The chemical problem at this site on hypoxanthine phosphoribosyltransferase from Micromonosporaceae is to match three kinds of surface at once: a strand with backbone hydrogen-bonding groups, a partly hydrophobic helix, and a loop bearing both positive and negative charge. The binder is a 92-residue minibinder. All structures and effects described here are predicted, and none rests on a binding measurement.

Target sequence: MDANHVAGDLETVILTEEQILARVAALAAELHERYDGEVPVLVGVLGGAATFTVDLARAYPAQAEIGWMAIKSYSTRNRASGSVRLLKDLDVDIRDRDVVIVDGVIDTGLTMTWLIANLAQRAPRSLSVCALLRKPETARFADTPTYIGFDVGPGLIVGYGLDHEGRYRNLRCAAVLAPQIYEALSR

Starting binder sequence: SKHTLEVTQVSDTEWTVTFRKGAQEIIVYLTLGKDDDGYDEWDFDFDYYNYDGKDTEELKSFTIVVFYVDSDGKLKLIIIDPDGELHVFLIQ

Structure prediction before any mutation:
């Protein structure tokens, strides 16, 4: 879906499809340099990372495996704390594998913190993170190599797999949703 | 990195977990309650203290605390400390 179809819902387009796909190709090349001669497992986090994971894998110039997880997180008032529930686990054994966690956006880092801890317990050979977007003031992962597509500003970002209430995932760009669309319904 | 963890059950539904690393202390408060449908729901929060006099609010902003029940029913806590180190603990 092109941004002009929903232009009235968007505050601004922050990344065009062309910008996103160029950066995805660059990230694939960086990952390939790190894992040259190996077969990494790309672990995509459903649903917001689905588009990014598929495009990253298709841009990866060598063999890679793809696994999928679905999790749900619940933040407290302190956005730096919360709980996580596993909805769908991997169907791939990651013991002694090179594992890359692939996510659409790192906001506070709550989801990514759980993923790193959970997957590290499965004794992979290596564990790294690749996120298309990173919000300001997110957690640091000192012992986990992290690849970031873009550092972005505040606001609710939709498109390229990122949603608001199940909508906008099929936008080809990434955009900030207009406040009037979500403030009246936000709890 | 040297740290300690201390778990104290305060009541039938309340636990305090104290993590210490150097001059830093993270105190996690866990409370077991019910949601609107009567299912178990955990509530939690934490306090951060830095006893060497550094900016406590800035260092607290780098702290993440995650609580979850794994597939075996075990209660686990994950902490990212202000240095970015990840710690995993079995609580129960």
């Amino acid at each position: 879906m092109d941004a002009n179809h929903v232009a009235g819902d968007l505050e601004t387009v922050i990344l065009t499809e062309e910008q996103i796909l160029a950066r995805v190709a660059a990230l694939a090349a960086e990952l390939h340099e790190r894992y040259d001669g190996e077969v990494p497992v790309l672990v995509g986090v459903l649903g917001g990372a689905a588009t990014f994971t598929v495009d990253l894998a298709r841009a990866y110039p060598a063999q890679a495996e793809i696994g999928w997880m679905a999790i749900k997180s619940y933040s407290t008032r302190n956005r730096a704390s919360g709980s996580v529930r596993l909805l769908k686990d991997l169907d791939v054994d990651i013991r002694d594998r090179d594992v890359v966690i692939v996510d659409g956006v790192i906001d506070t880092g709550l989801t990514m913190t759980w993923l790193i801890a959970n997957l590290a317990q499965r004794a992979p050979r290596s564990l790294s993170v690749c996120a298309l977007l990173r919000k300001p003031e997110t957690a640091r992962f000192a012992d986990t190599p992290t690849y970031i597509g873009f550092d972005v500003g505040p606001g609710l970002i939709v498109g390229y797999g990122l949603d608001h209430e199940g909508r906008y995932r099929n936008l080809r760009c990434a955009a900030v949703l207009a406040p009037q669309i979500y403030e009246a319904l936000s709890r | 990195s040297k740290h300690t963890l201390e778990v104290t059950q305060v009541s039938d539904t309340e636990w305090t977990v104290t993590f210490r690393k150097g001059a830093q202390e993270i105190i996690v408060y866990l409370t077991l309650g019910k949601d609107d449908d009567g299912y178990d729901e955990w509530d939690f929060d934490f306090d951060y203290y830095n006893y060497d006099g550094k900016d406590t609010e800035e260092l607290k902003s780098f702290t993440i605390v995650v609580f979850y029940v794994d597939s075996d029913g075990k209660l686990k806590l994950i902490i990212i400390d202000p240095d970015g180190e990840l710690h995993v603990f079995l609580i129960q």

At the start, binder Val65 and Phe67 in strand 5 pair with the backbone of target Gly82. Binder Val66, Tyr68, Ile78, Ile80 and Leu86 cover the target helix around Thr113, Trp114 and Ala117. Each round mutates the best binder so far, called the parent.

## Round 1: Gly84Phe

The binder with Gly84Phe should bind less avidly than the parent. Binder Gly84, in strand 7, has no persistent target contact, and the variant cannot be placed reliably. The ring may be hard to accommodate, but no contacts establish this.

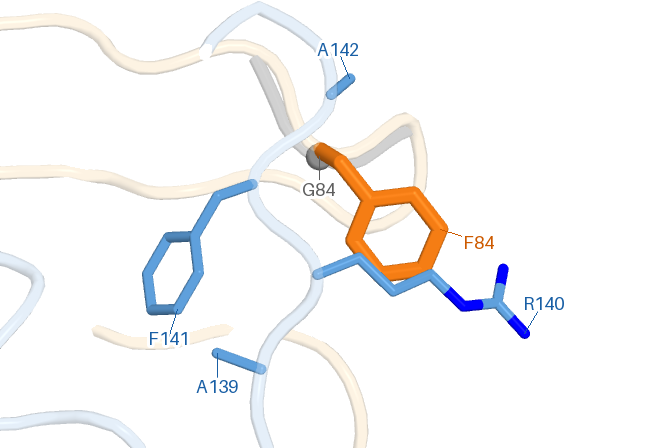
Gly84Phe is overlaid on the parent's pose near target Ala139 to Ala142, with the old side chain gray, the new one orange and target residues blue. The close-ups each come from a single predicted structure, whose polar contacts are dashed; the discussion ignores those that don't recur across predictions.

## Round 2: Phe62Arg+Gly84Asn

In the Phe62Arg+Gly84Asn variant, predicted binding is stronger than in the parent. Binder Phe62, in helix 1, only grazes target Arg140, whereas the arginine makes a backbone hydrogen bond to it. Binder Asn84 adds a hydrogen bond to target Asp143. Polar residues plausibly suit this charged loop, though neither mutation can be credited alone. Both are carried forward.

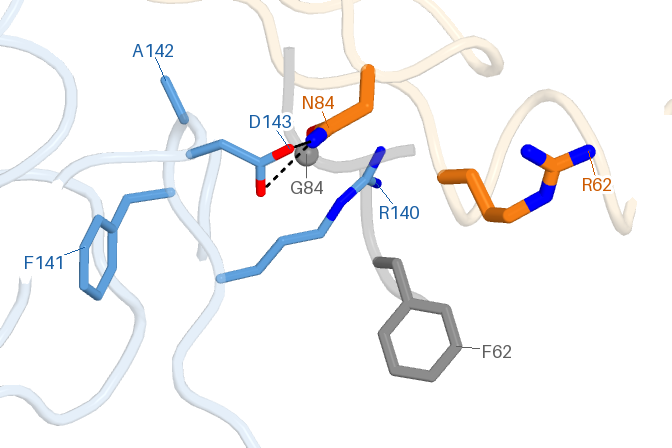
Phe62Arg+Gly84Asn is shown with target Arg140, Phe141, Ala142 and Asp143.

## Round 3: Ser61Glu

Introducing Ser61Glu leaves predicted affinity about the same. The serine, in helix 1, brushes target Asn78 and Arg140, and the glutamate finds no lasting partner, suggesting that these light contacts matter little. The parent is retained.

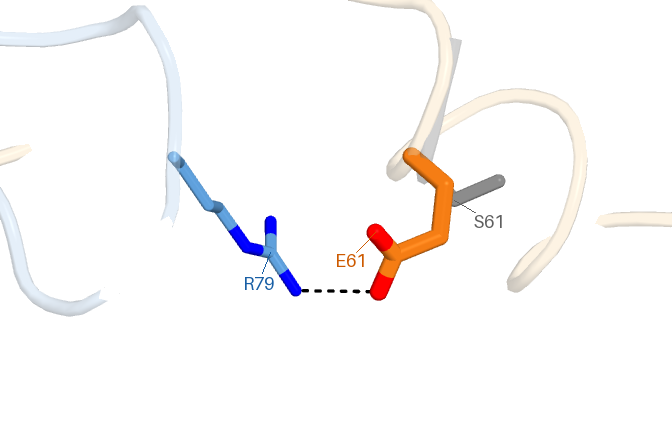
Ser61Glu is shown with target Arg79.

## Round 4: Ile64Ala

Placed in the parent, Ile64Ala appears highly unfavorable to modelled binding. Binder Ile64, in strand 5, rests against target Ala80 and Arg140, while the variant has no dependable bound arrangement. A methyl group is probably too small to bridge these two target loops.

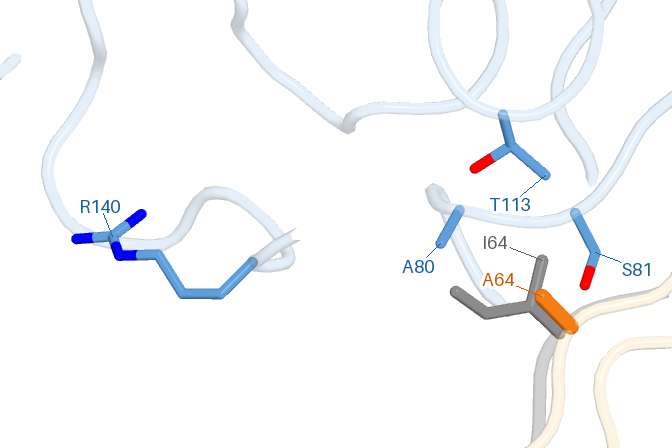
Ile64Ala is shown with target Ala80, Ser81, Thr113 and Arg140.

## Round 5: Phe44Tyr

The binder with Phe44Tyr is expected to bind less avidly than the parent. Binder Phe44, in strand 4, lies against target Thr76, Gly82 and Ser83. Of these, tyrosine keeps only Gly82, while adding packing and a hydrogen bond with the backbone of target Ser81. Binder Tyr39 gains contact with target Arg85, but binder Thr63 loses its backbone hydrogen bond to target Asn78. The larger side chain may disturb the fit more than its new bond repays.

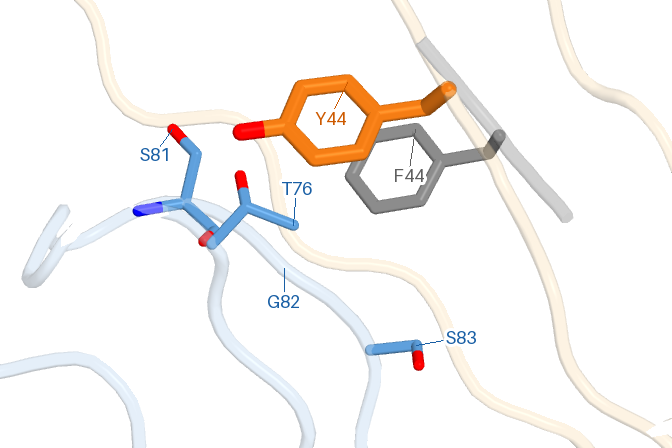
Phe44Tyr is shown with target Thr76, Ser81, Gly82 and Ser83.

## Round 6: Leu59Asp+Val88Arg

In the Leu59Asp+Val88Arg variant, computed binding is weaker than in the parent. Binder position 59, in helix 1, has no stable target contact either way, and position 88, in strand 7, keeps touching target Gln121. Binder Leu86 loses contact with target Ala117, and gains elsewhere, including a salt bridge from binder Asp35 to target Lys72, do not rescue the design. This round cannot separate the two mutations.

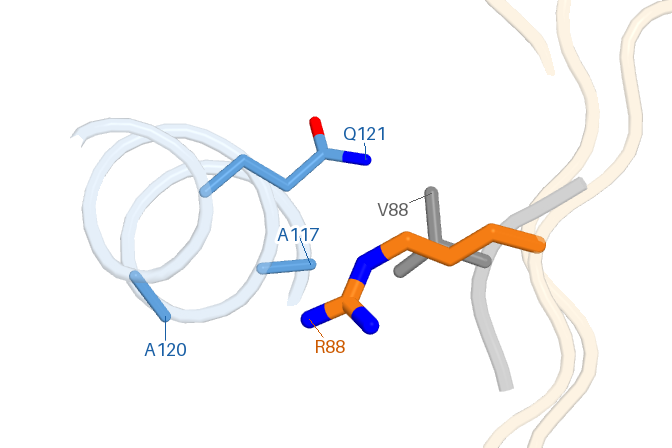
Val88Arg is shown with target Ala117, Ala120 and Gln121.

## Round 7: Ile78Gly

Introducing Ile78Gly sharply lowers predicted affinity. Binder Ile78, in strand 6, sits against target Trp114 and Ala117, and no reliable complex emerges without it. Glycine removes that hydrophobic cover and may also loosen the strand.

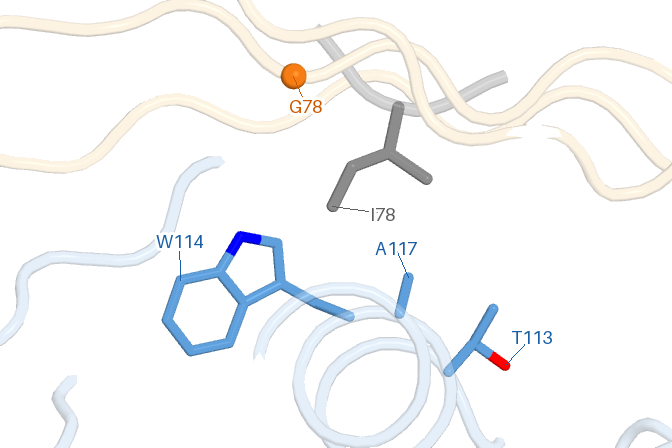
Ile78Gly is shown with target Thr113, Trp114 and Ala117.

## Round 8: Ile80Arg+Asp81Arg

The pair Ile80Arg+Asp81Arg seems inconsequential for predicted binding. Binder Ile80, in strand 6, contacts target Thr113, Phe141 and Ala142. Arginine keeps the first two and hydrogen-bonds to the backbone of target Arg140, while binder position 81 loses a glancing contact with that residue. Gains and losses may cancel, and the parent is retained.

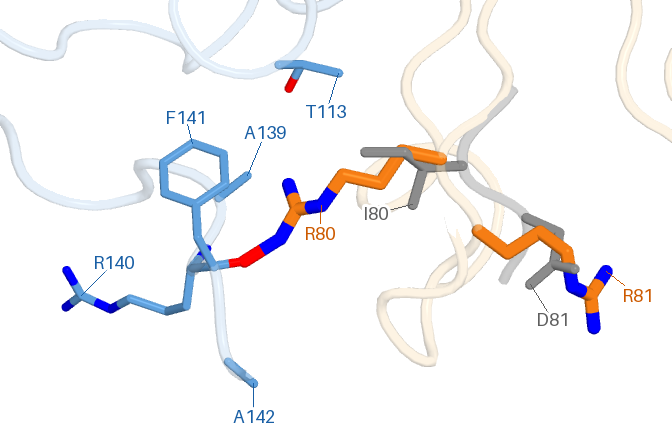
Ile80Arg+Asp81Arg is shown with target Thr113 and Ala139 to Ala142.

## Round 9: Phe67Leu

The binder with Phe67Leu is predicted to bind less avidly than the parent. This strand 5 position keeps its backbone pairing with target Gly82 and Val84, and leucine adds contact with target Ser83. The contacts do not explain the loss.

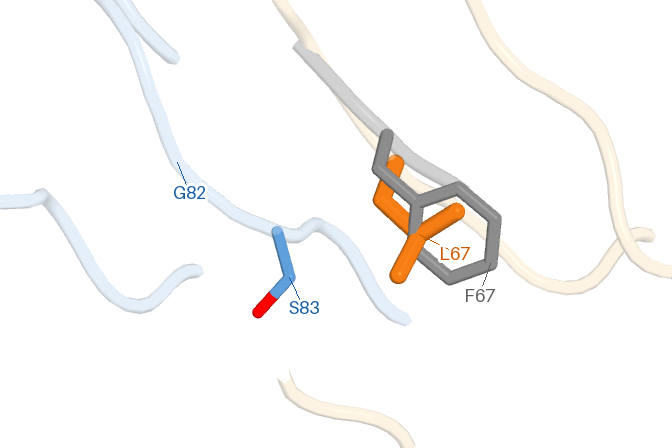
Phe67Leu is shown with target Gly82 and Ser83.

## Round 10: Val88Arg

With Val88Arg alone, modelled binding is weaker than in the parent. Arginine preserves valine's contact with target Gln121 and adds hydrogen bonds to it and to the backbone of target Ala117. These may not repay the cost of ordering and partly desolvating a long, charged side chain.

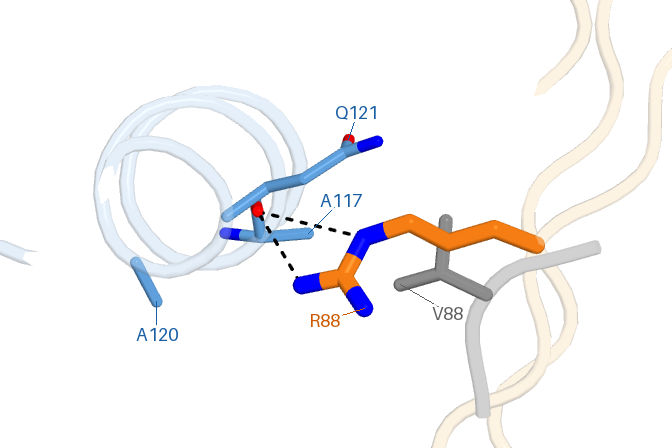
Val88Arg is shown beside target Ala117, Ala120 and Gln121.

## Round 11: Ile64Tyr

Introducing Ile64Tyr greatly lowers expected affinity. The isoleucine's packing against target Ala80 and Arg140 gives way to an uncertain binding mode. Since alanine also fares badly, the position probably needs a medium-sized aliphatic group.

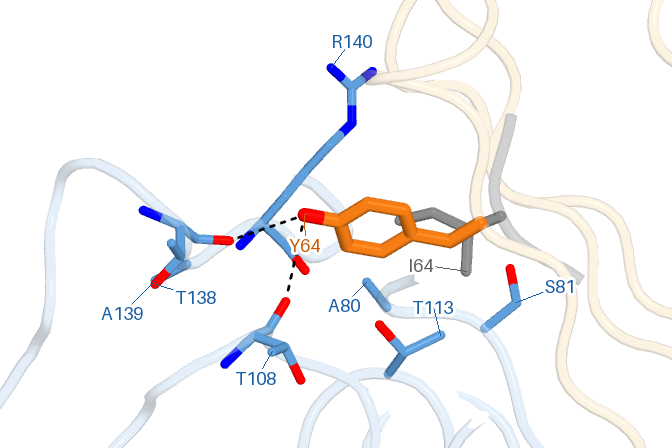
Ile64Tyr is shown among target residues including Ala80, Thr108, Thr113 and Arg140.

## Round 12: Ile80Asn

Placed in the parent, Ile80Asn appears highly favorable to predicted binding. Isoleucine's packing on target Thr113, Phe141 and Ala142 becomes light contact with these and target Arg140. Binder Asn84 gains a hydrogen bond to the backbone of target Phe141 and contact with target Ala142. Binder Ile64 reaches target Thr113, although binder Thr63 loses its bond to target Asn78. A compact polar residue may let its neighbors settle closer than isoleucine or arginine allows. The mutation is carried forward.

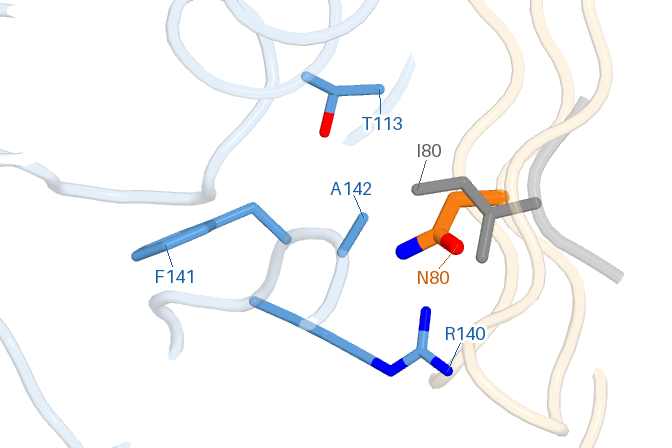
Ile80Asn is shown with target Thr113, Arg140, Phe141 and Ala142.

## Round 13: Phe67Ala

The binder with Phe67Ala is expected to bind about as avidly as the parent. Contact with target Ser83 is lost at this position, but backbone pairing with target Gly82 and Val84 persists. New contacts from binder Asp35 and Glu41 to target Tyr74, and from binder Trp42 to target Ser83, may compensate. The ring seems dispensable here, although leucine's result in an earlier parent warns against free substitution. The parent is retained.

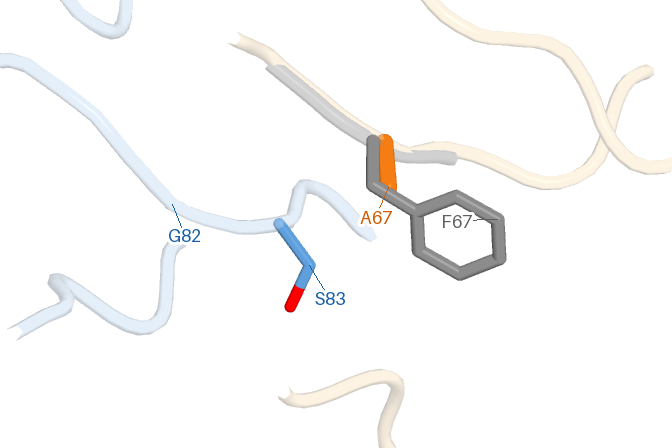
Phe67Ala is shown with target Gly82 and Ser83.

## Round 14: Ile78Met+Asn84Arg

In the Ile78Met+Asn84Arg variant, computed binding is far weaker than in the parent. The pair replaces both the branched side chain on target Trp114 and Ala117 and the amide bonded to target Phe141 and Asp143. No trustworthy placement results, and either mutation, or both, could be responsible.

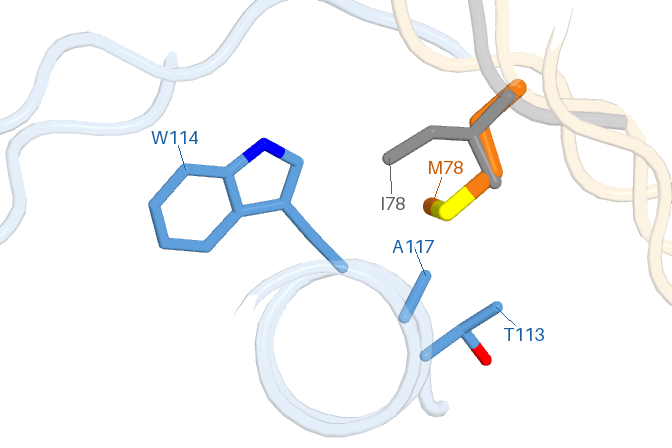
Ile78Met is shown with target Thr113, Trp114 and Ala117.

## Round 15: Phe44Val

Introducing Phe44Val raises predicted affinity. The phenylalanine lies against target Thr76, Ser81 and Gly82, whereas valine makes backbone hydrogen bonds to the first two and packs along target Ser81 to Ser83. Binder Trp42 gains a backbone hydrogen bond to target Ser83, and binder Phe46 meets target Ala80. Binder Val65 trades a bond to target Ser81 for backbone pairing with target Ala80, while binder Tyr68 loses target Val84. A small, strand-favoring residue probably lets the chains approach more closely than either aromatic ring does. The mutation is carried forward.

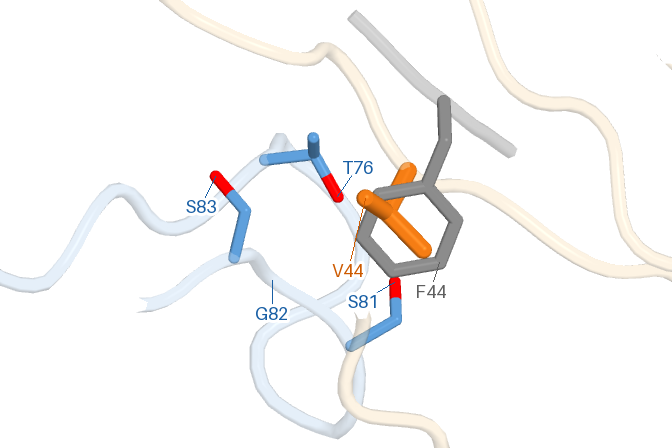
Phe44Val is shown with target Thr76, Ser81, Gly82 and Ser83.

## Round 16: Glu41Ile

Glu41Ile seems to make little difference to modelled binding. Both side chains lean on target Tyr74 from strand 4, suggesting that this contact does not need a charge. Binder Asp43 gains contact with target Thr76 without evident benefit, and the parent is retained.

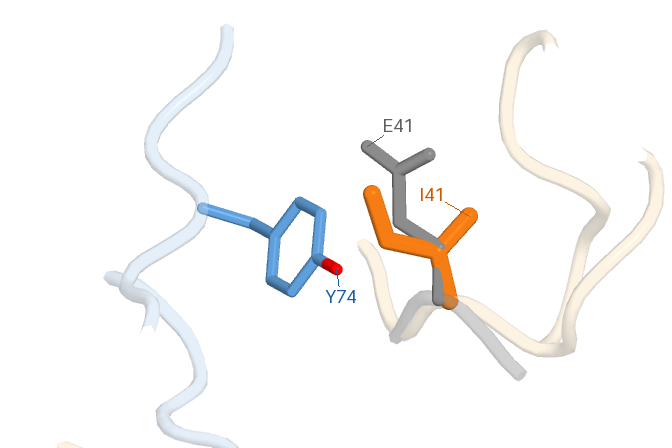
Glu41Ile is shown with target Tyr74.

## The resulting design and the target's preferences

The best design carries Phe44Val+Phe62Arg+Ile80Asn+Gly84Asn and is predicted to bind far better than the start.

Final binder sequence: SKHTLEVTQVSDTEWTVTFRKGAQEIIVYLTLGKDDDGYDEWDVDFDYYNYDGKDTEELKSRTIVVFYVDSDGKLKLIINDPDNELHVFLIQ

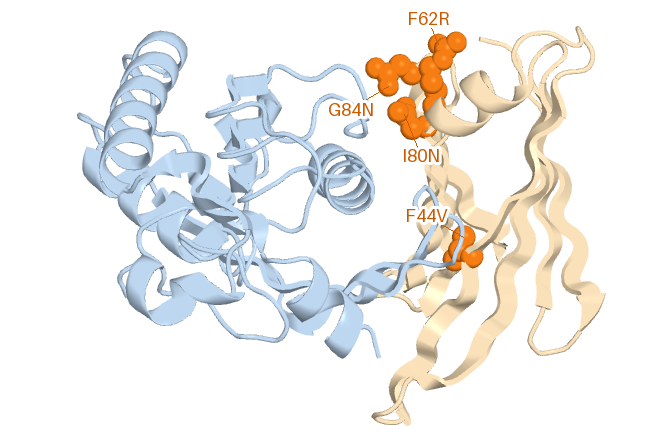
The final complex is shown with the target pale blue, the binder pale orange and the side chains that differ from the start as orange spheres.

The predictions favor a binder that pairs its backbone at positions 65 and 67 with target Ala80, Gly82 and Val84, and covers the target helix with hydrophobic side chains. Binder Ile64 and Ile78 appear central, supported by Val66, Tyr68 and Leu86, which are not varied here. Beside the target strand, valine is preferred to an aromatic ring at binder position 44. Facing the target loop from Arg140 to Asp143, the favored arrangement has compact amides at binder positions 80 and 84, although the benefit of Asn84 is not separated from that of binder Arg62.

The predictions disfavor alanine or tyrosine at binder position 64, glycine at 78, phenylalanine at 84, leucine at 67 and arginine at 88. Overall, they reward side chains sized for a close fit more consistently than larger ones that add a hydrogen bond.